Fitting a minibinder to a DUF488 domain

A surface that mixes arginines and lysines with exposed hydrophobic groups poses an awkward chemical problem. A binder has to cover the oily parts while finding new partners for any polar groups it cuts off from water. This site on a DUF488 domain-containing protein from Bacillota presented such a mixture, spread over helices and loops.

The target sequence: MEVFTLSAFETSAEAFFTTLRRRHADLVLDVRLRNTNQLCGFTKKKDLEFLVPALTGAAYRHDLQLAPSPGLLDAYRHKDIPWETYRTRYRAEMEEAGAVEHFHKEYGRFHCVCILGTATAKRRSHSEVLAELV

The starting minibinder, 88 residues long: SREELLKRLEKADKEASKIVKYIFEIEDWEDPEDDLIYAADKVDEVIQNKNREEKIKILKTALKVLKKSDSEQVKLIAEYVKQVLKNQ

The predicted pose of the binder on its target:
């Protein structure tokens, strides 16, 4: 199984779907805690549910068990904690939840998984940490 | 003051207070595009399990406080709240 990350931020539809095709992704695994508001544009859950299979043939799944807790995400987004604290606490949340076992049980049949997160040029995402764990 | 506004708002509507408090806690708006998306997510989170009448009440109450702000960023999220209210 190959695993890589993409971000819902600082991207275009062309770049996003071209990358999925080039990498031969067969699953887009959305690990965002929240992904439904209209400001997300083409990356909102309702659009990706259609666009990912239609444009790439990959499956799309949104998995809240692999998302950070609301309090942890809010603390990081408000700049109350730095990246290393967020990374360490997210890893602990995933270990407590049995996230690696869950990932392999639910998605182990896939050959190339894109983990969809929220990284930007200025801000790292929990998707990077999950990709390291699995 | 924002603290006084939040105290009155919490007494009037606890759900609207959650929205406004979250937005006011974004102190520096250092990443405004991202911060707007997360503020919008908080609005949606608070109302997602409410019926139509509850959503309208919460959104109208929060909007009354948000539109009083001189902050450019708070004005932008007030516009998001207006759009969500229109769609109810």
């Amino acid at each position: 199984m190959e695993v890589f990350t993409l971000s819902a931020f600082e991207t275009s539809a062309e770049a996003f779907f071209t990358t999925l095709r080039r990498r031969h992704a067969d699953l887009v695994l959305d690990v965002r805690l929240r992904n439904t508001n209209q400001l997300c544009g083409f990356t909102k859950k309702k659009d990706l549910e259609f666009l990912v299979p239609a444009l790439t043939g990959a499956a799309y799944r949104h998995d809240l068990q692999l998302a950070p807790s609301p309090g942890l995400l809010d603390a990081y987004r408000h700049k109350d904690i730095p990246w290393e604290t967020y990374r360490t606490r997210y890893r602990a949340e995933m270990e407590e939840a049995g996230a690696v076992e869950h990932f392999h049980k639910e998605y182990g049949r896939f050959h190339c998984v894109c983990i969809l997160g929220t990284a930007t040029a200025k801000r790292r995402s929990h998707s990077e940490v999950l990709a390291e764990l699995v | 003051s924002r603290e006084e506004l939040l105290k009155r708002l919490e007494k009037a509507d606890k759900e609207a207070s959650k929205i406004v408090k979250y937005i006011f806690e974004i102190e520096d708006w250092e990443d405004p595009e991202d911060d707007l998306i997360y503020a919008a997510d908080k609005v949606d989170e608070v109302i997602q399990n409410k019926n139509r009448e509850e959503k309208i009440k919460i959104l109208k109450t929060a909007l009354k406080v948000l539109k009083k702000s001189d902050s450019e960023q708070v004005k932008l999220i007030a516009e998001y709240v207006k759009q969500v209210l229109k769609n109810q």

All structures and binding outcomes here were predicted by computer, and none was measured in an experiment. A script chose the changes, and each variant was compared with its parent, the best design up to that point. Changes were always made in the binder, whose third helix supplied most of the starting interface.

The first variant, Y38→P, had lower predicted affinity than the starting design. The tyrosine had reached from helix 3 to the target's F9 and R77, and with proline the binder could not be placed reliably. Proline removes the aromatic ring and lacks the backbone NH that helical hydrogen bonding needs, so either loss could have mattered.

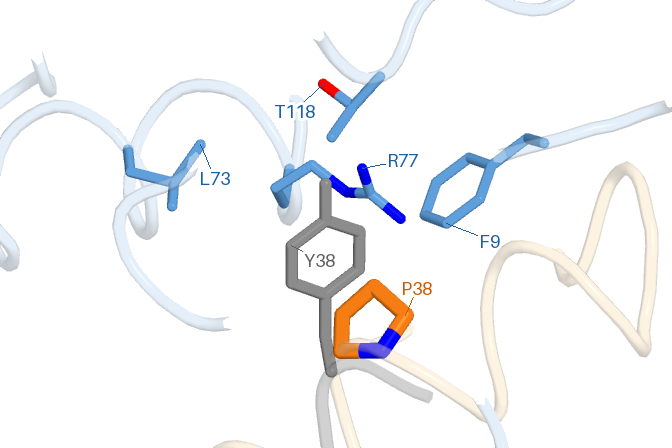
Y38→P beside target F9, L73, R77 and T118, with the old side chain in gray, the new one in orange and target residues in blue. Here and below, any dashes link polar atoms that lie close in one sampled model; some don't hold up in repeat predictions, and the text doesn't count them.

Y22→F was predicted to be beneficial, and this variant became the parent. In helix 2, tyrosine had rested against the target's D74 and H78, whereas phenylalanine touched only H78. Meanwhile the binder's Y38 left target F9, met H78 and formed a hydrogen bond to D74. Removing the hydroxyl may have let the two binder rings share this patch more comfortably.

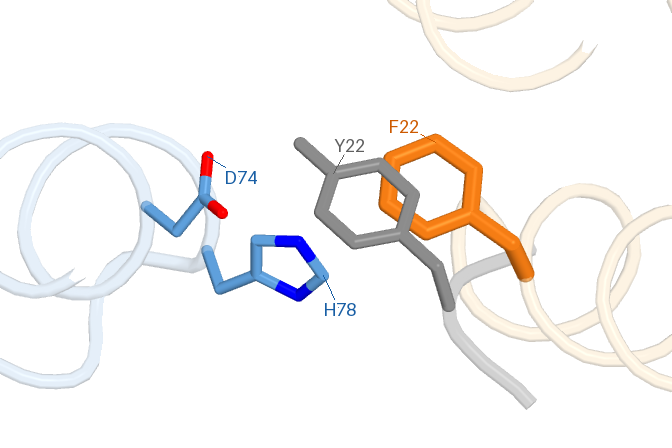
Y22→F with target D74 and H78.

E45→D left predicted affinity about the same and was not kept. The glutamate in helix 3 only grazed the target's R34 in this parent, while aspartate lay against it and formed a salt bridge. Ion pairs near solvent often earn little, because both charges are already well hydrated.

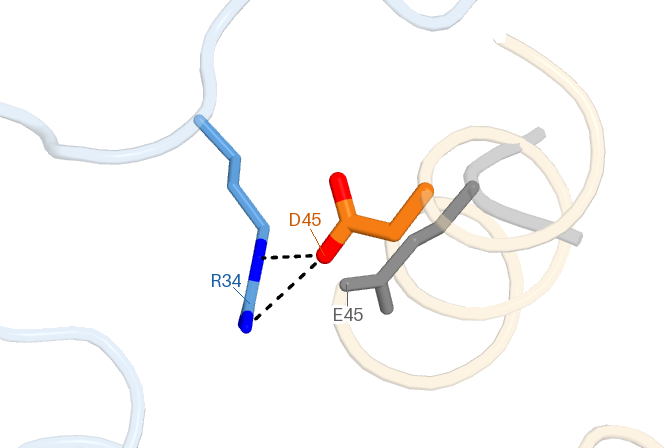
E45→D next to target R34.

D41→Q was predicted to be neutral, so the parent stayed. This helix 3 aspartate touched the target's R34 and hydrogen-bonded to N37. Glutamine contacted both but lacked that bond. Target N37 gained hydrogen bonds with the binder's D44 and Y80 while losing a backbone one with I37, which suggests a roughly even trade.

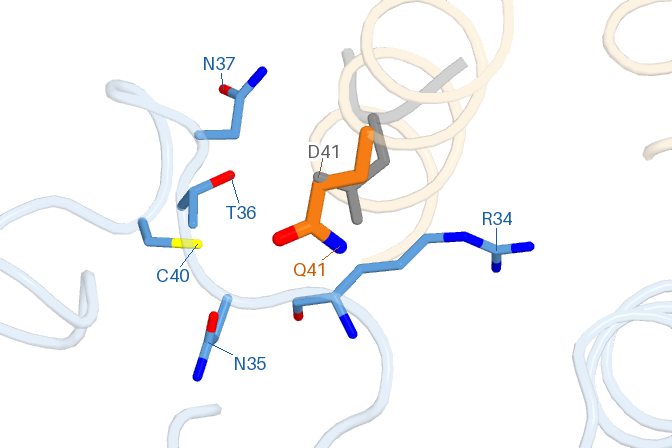
D41→Q among target R34, N35, T36, N37 and C40.

With D41→H, predicted affinity was higher, and the change was carried forward. Histidine lay against the target's R34 and N37 and hydrogen-bonded to the backbone of N35, T36 and N37. The binder's D31 and D44 also gained hydrogen bonds, to target T120 and N37 respectively. Glutamine had touched R34 and N37 without benefit, so the likely difference was a rigid polar ring able to engage the loop's main chain.

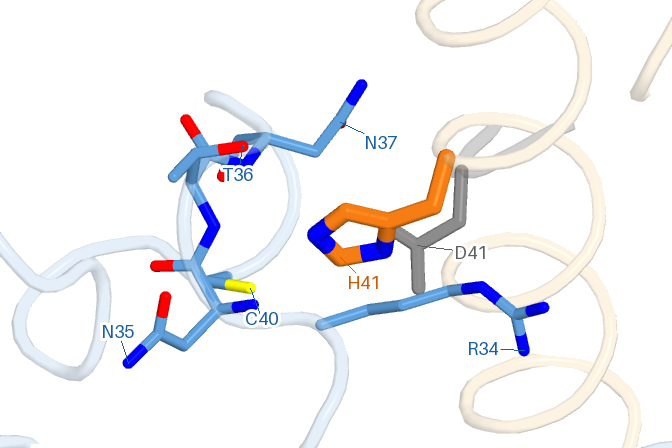
D41→H alongside target R34, N35, T36 and N37.

D28→N made no appreciable difference to predicted affinity and was dropped. Both side chains, on the loop before helix 3, merely brushed the target's K79, so the charge seemed to contribute little in this parent.

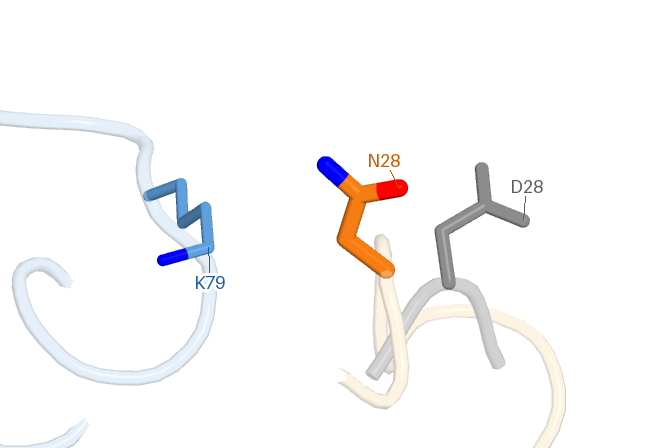
D28→N near target K79.

The charge reversal K67→E was predicted to be neutral, and lysine stayed. Neither residue made lasting contact with the target from this position in helix 4.

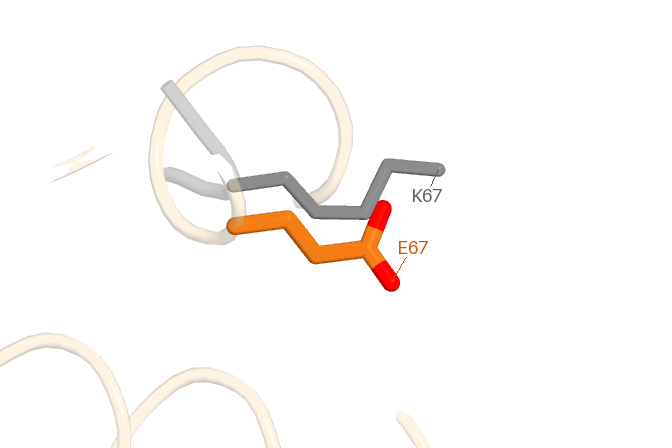
K67→E, with no target residue close enough to be drawn.

For D35→E, predicted affinity was essentially unchanged, leaving the parent in place. The helix 3 aspartate formed salt bridges with the target's R77 and R123. Glutamate kept only the first, while the binder's D28 settled against target K79. Either acid appeared acceptable beside these arginines.

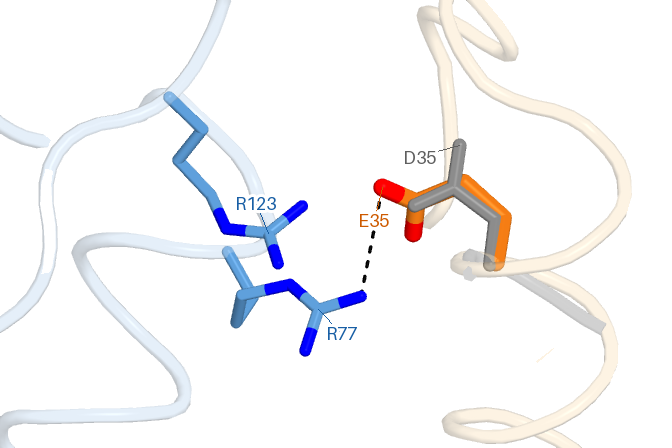
D35→E with target R77 and R123.

E25→L + D44→G + E45→R gave far lower predicted affinity and was discarded. In the parent, E25 touched target H78, D44 hydrogen-bonded to target N37, and E45 now paired with target R34. The variant had no dependable modelled placement. Glycine may have loosened helix 3, and arginine may have repelled R34, but the three effects could not be separated.

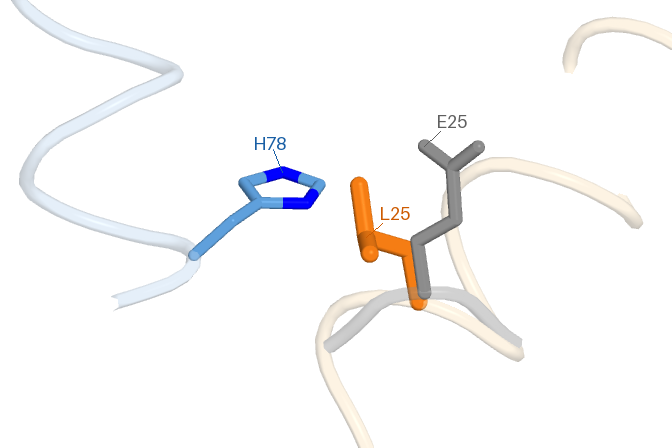
E25→L near target H78, with the variant laid onto the parent's pose.

D34→Y + Y38→F + S71→N was predicted to be beneficial, and all three changes entered the parent. The binder's D34 had touched target F9 and formed salt bridges with R77 and R123. Tyrosine instead spread across F9, R77, T120 and R123. At binder position 38, phenylalanine gave up hydrogen bonds to target D74 and H78 and sat against L73 and R77. Loop position 71 had no stable target contact before or after. Aromatic rings can lie along an arginine's flat guanidinium group and aliphatic stem, a plausible source of the gain, although this variant isolated no single change.

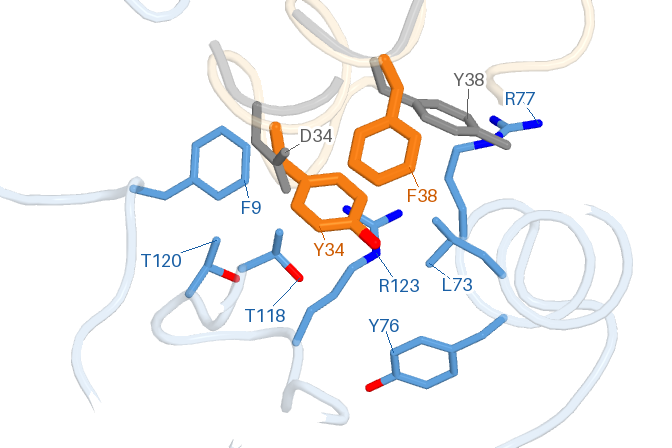
D34→Y + Y38→F among target F9, L73, R77, T120 and R123.

E30→W was predicted to be strongly deleterious and was rejected. The loop glutamate had formed a salt bridge with the target's K79 and leaned on K122. Tryptophan made only a backbone hydrogen bond to K122. A bulky neutral ring was probably a poor substitute for an acid near two lysines.

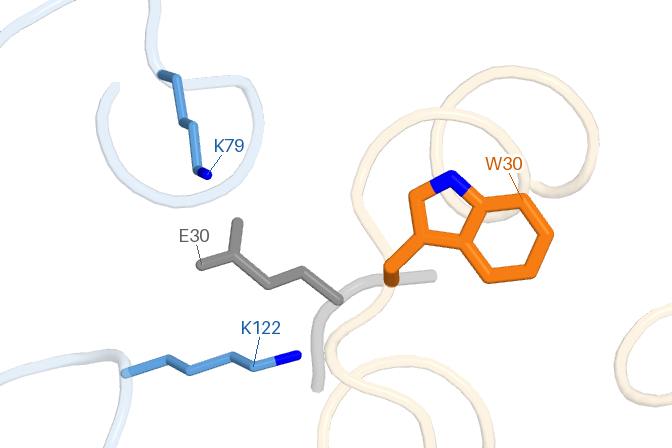
E30→W with target K79 and K122.

Predicted affinity was much lower with D31→E, so aspartate remained. Both loop acids hydrogen-bonded to the target's T120, paired with R123 and sat near the like charge of E10, and glutamate added contact with K122 and R123. Elsewhere, however, the binder's E33 and Q83 lost hydrogen bonds to the target's E10 backbone and Q38, and its F22 moved from target R77 to D74 and H78. One extra methylene may have pushed the wider interface out of register.

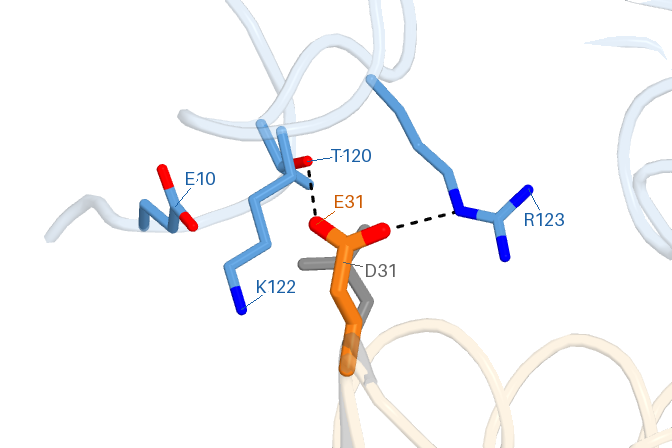
D31→E among target E10, T120, K122 and R123.

Y80→N sharply lowered predicted affinity and was not adopted. From helix 5, tyrosine had covered the target's N37, Q38 and L39 and hydrogen-bonded to N37. With asparagine, no convincing arrangement of the complex emerged. The small amide can form hydrogen bonds, but presumably lacked the ring's reach and surface.

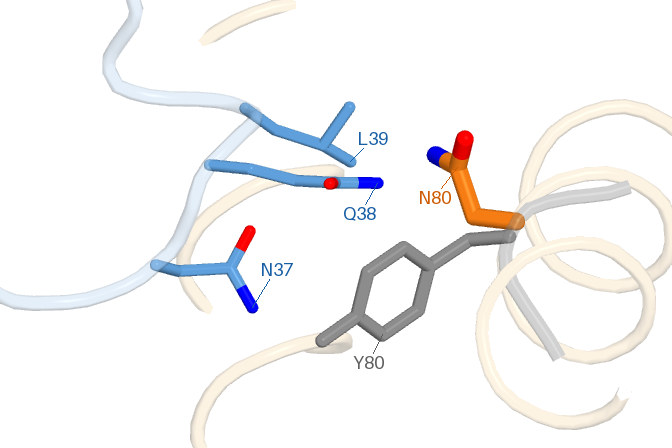
Y80→N beside target N37, Q38 and L39, with the variant superimposed on the parent's pose.

E25→T was predicted to be deleterious, and the parent was retained. The helix 2 glutamate had only skimmed the target's H78, whereas threonine pressed against it and added a backbone hydrogen bond. These contacts did not explain the loss, though threonine's branched side chain is generally less suited to a helix.

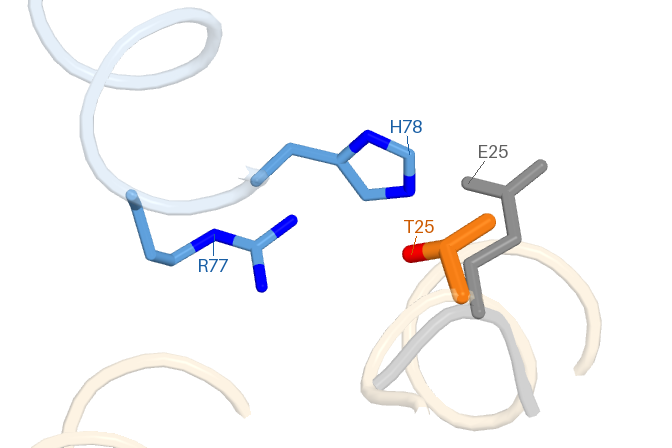
E25→T near target R77 and H78.

The L36→F variant had far lower predicted affinity and was set aside. Both side chains reached from helix 3 to the target's L39. With phenylalanine, though, the binder's A40 lost contact with L39, its Y80 no longer lay against target N37, and its E33 lost the bond to the target's E10 backbone. The larger ring may have acted as a wedge.

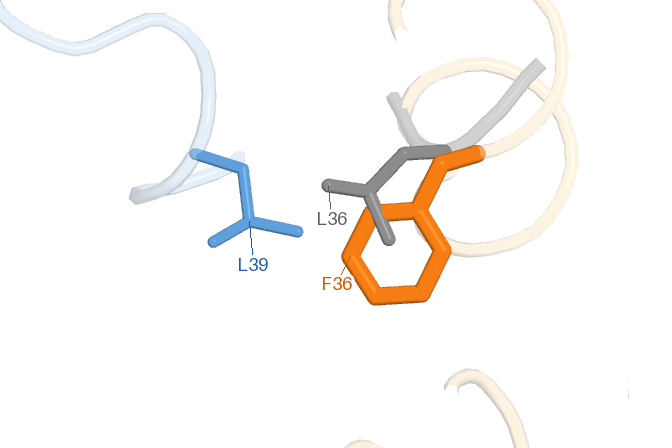
L36→F next to target L39.

I77→L raised predicted affinity and gave a new parent. Neither residue at this helix 5 position touched the target consistently, so the contacts offered no explanation. Leucine favors helices more than isoleucine does and might have steadied the helix carrying the binder's Y80.

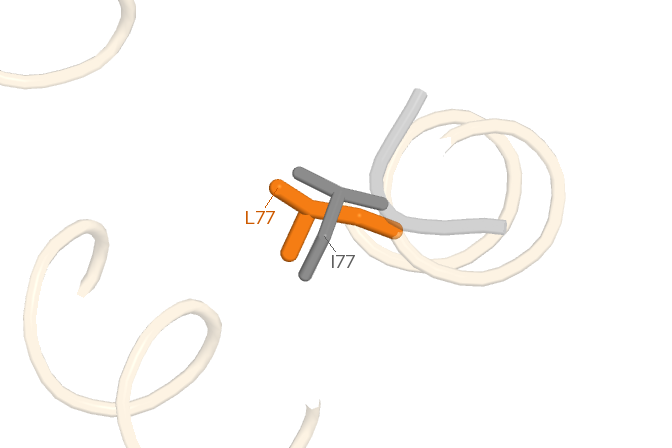
I77→L, with no target residue near enough to show.

The reversion H41→D was predicted to be highly deleterious, and histidine stayed. Aspartate still touched the target's R34, hydrogen-bonded to N37 and even gained a salt bridge with R77. But histidine's bonds to the target's T36 and N37 backbone were gone, and the binder's F22, F38 and A40 came away from target R77, L73 and L39 respectively. This supported the idea that fitting the loop mattered more here than matching charge.

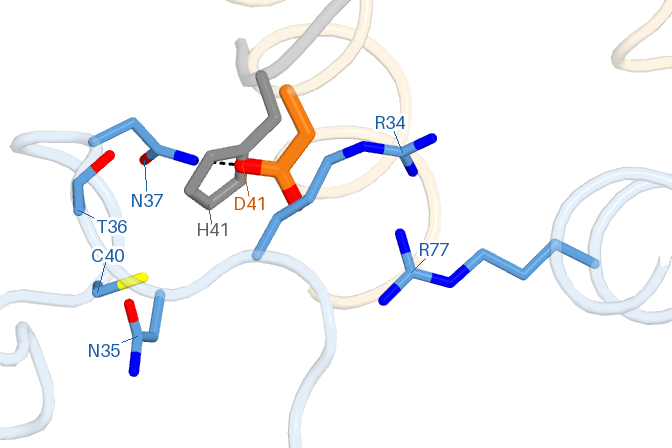
H41→D with target R34, T36, N37 and R77.

With E30→D + Y34→L + E45→Y, predicted affinity was much lower, and none of the changes was kept. Aspartate preserved the salt bridge to target K79 and added one to R123, while the binder's D31 and D35 lost theirs to that arginine. Leucine retained the tyrosine's contacts with target F9, R77 and T120 but missed R123. Position 45 went from a faint touch on target R34 to nothing persistent. Disruption around R123 was a plausible cause, though no one change could be blamed.

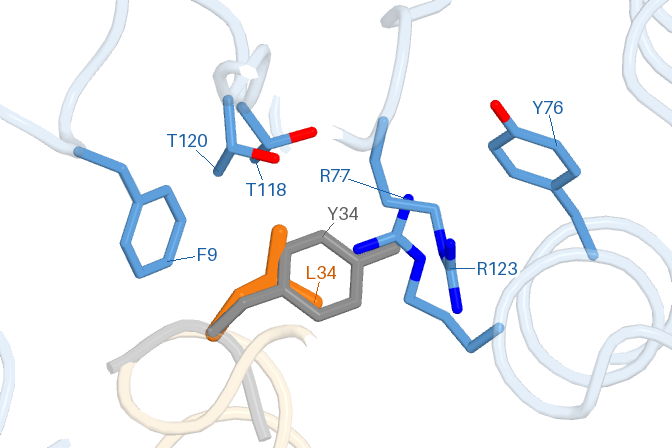
Y34→L among target F9, R77, T120 and R123.

Y34→E was predicted to be strongly deleterious, so tyrosine was retained. Glutamate still touched the target's F9 and R77 and formed salt bridges with R77 and R123, but it no longer lay against T120 and R123 as the ring had. The binder's F22, E33 and A40 also lost contacts with target R77, F9 and L39 respectively. This single change suggested that broad aromatic coverage was worth more here than additional ion pairs.

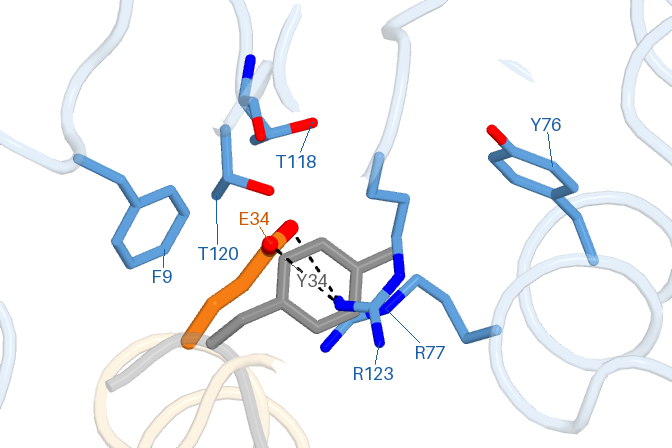
Y34→E beside target F9, R77, T120 and R123.

The best design overall carried Y22→F + D34→Y + Y38→F + D41→H + S71→N + I77→L. Its predicted affinity was far higher than that of the starting design, and its interface was modelled with confidence.

Its sequence: SREELLKRLEKADKEASKIVKFIFEIEDWEDPEYDLIFAAHKVDEVIQNKNREEKIKILKTALKVLKKSDNEQVKLLAEYVKQVLKNQ

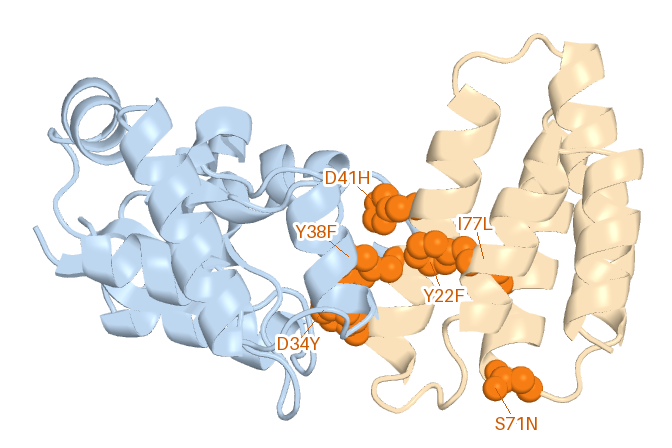
The whole final complex, with the target in pale blue, the binder in pale orange and side chains that differ from the start as orange spheres.

Taken together, the predictions favored an interface built on rings, despite the site's positive charge. The binder's Y34 covered target F9, R77, T120 and R123, with F22 and F38 also meeting R77, although the F38 change was never tested alone. Histidine at binder position 41 engaged the target's loop backbone and was preferred to aspartate or glutamine. Around target L39, the favored arrangement was the binder's aliphatic L36, I37 and A40 together with the large ring of Y80. Away from the contacts, leucine was preferred to isoleucine at binder position 77.

Acids were favored in the binder's loop, with glutamate at 30 facing target K79 and the shorter aspartate at 31 facing T120 and R123. Binder positions 35 and 45 accepted either acid. The predictions argued against proline at 38, threonine at 25, extra bulk at 30, 31 or 36, and a small amide at 80. They also argued against exchanging the rings at 34 and 41 for acids, even when the exchange created a new salt bridge.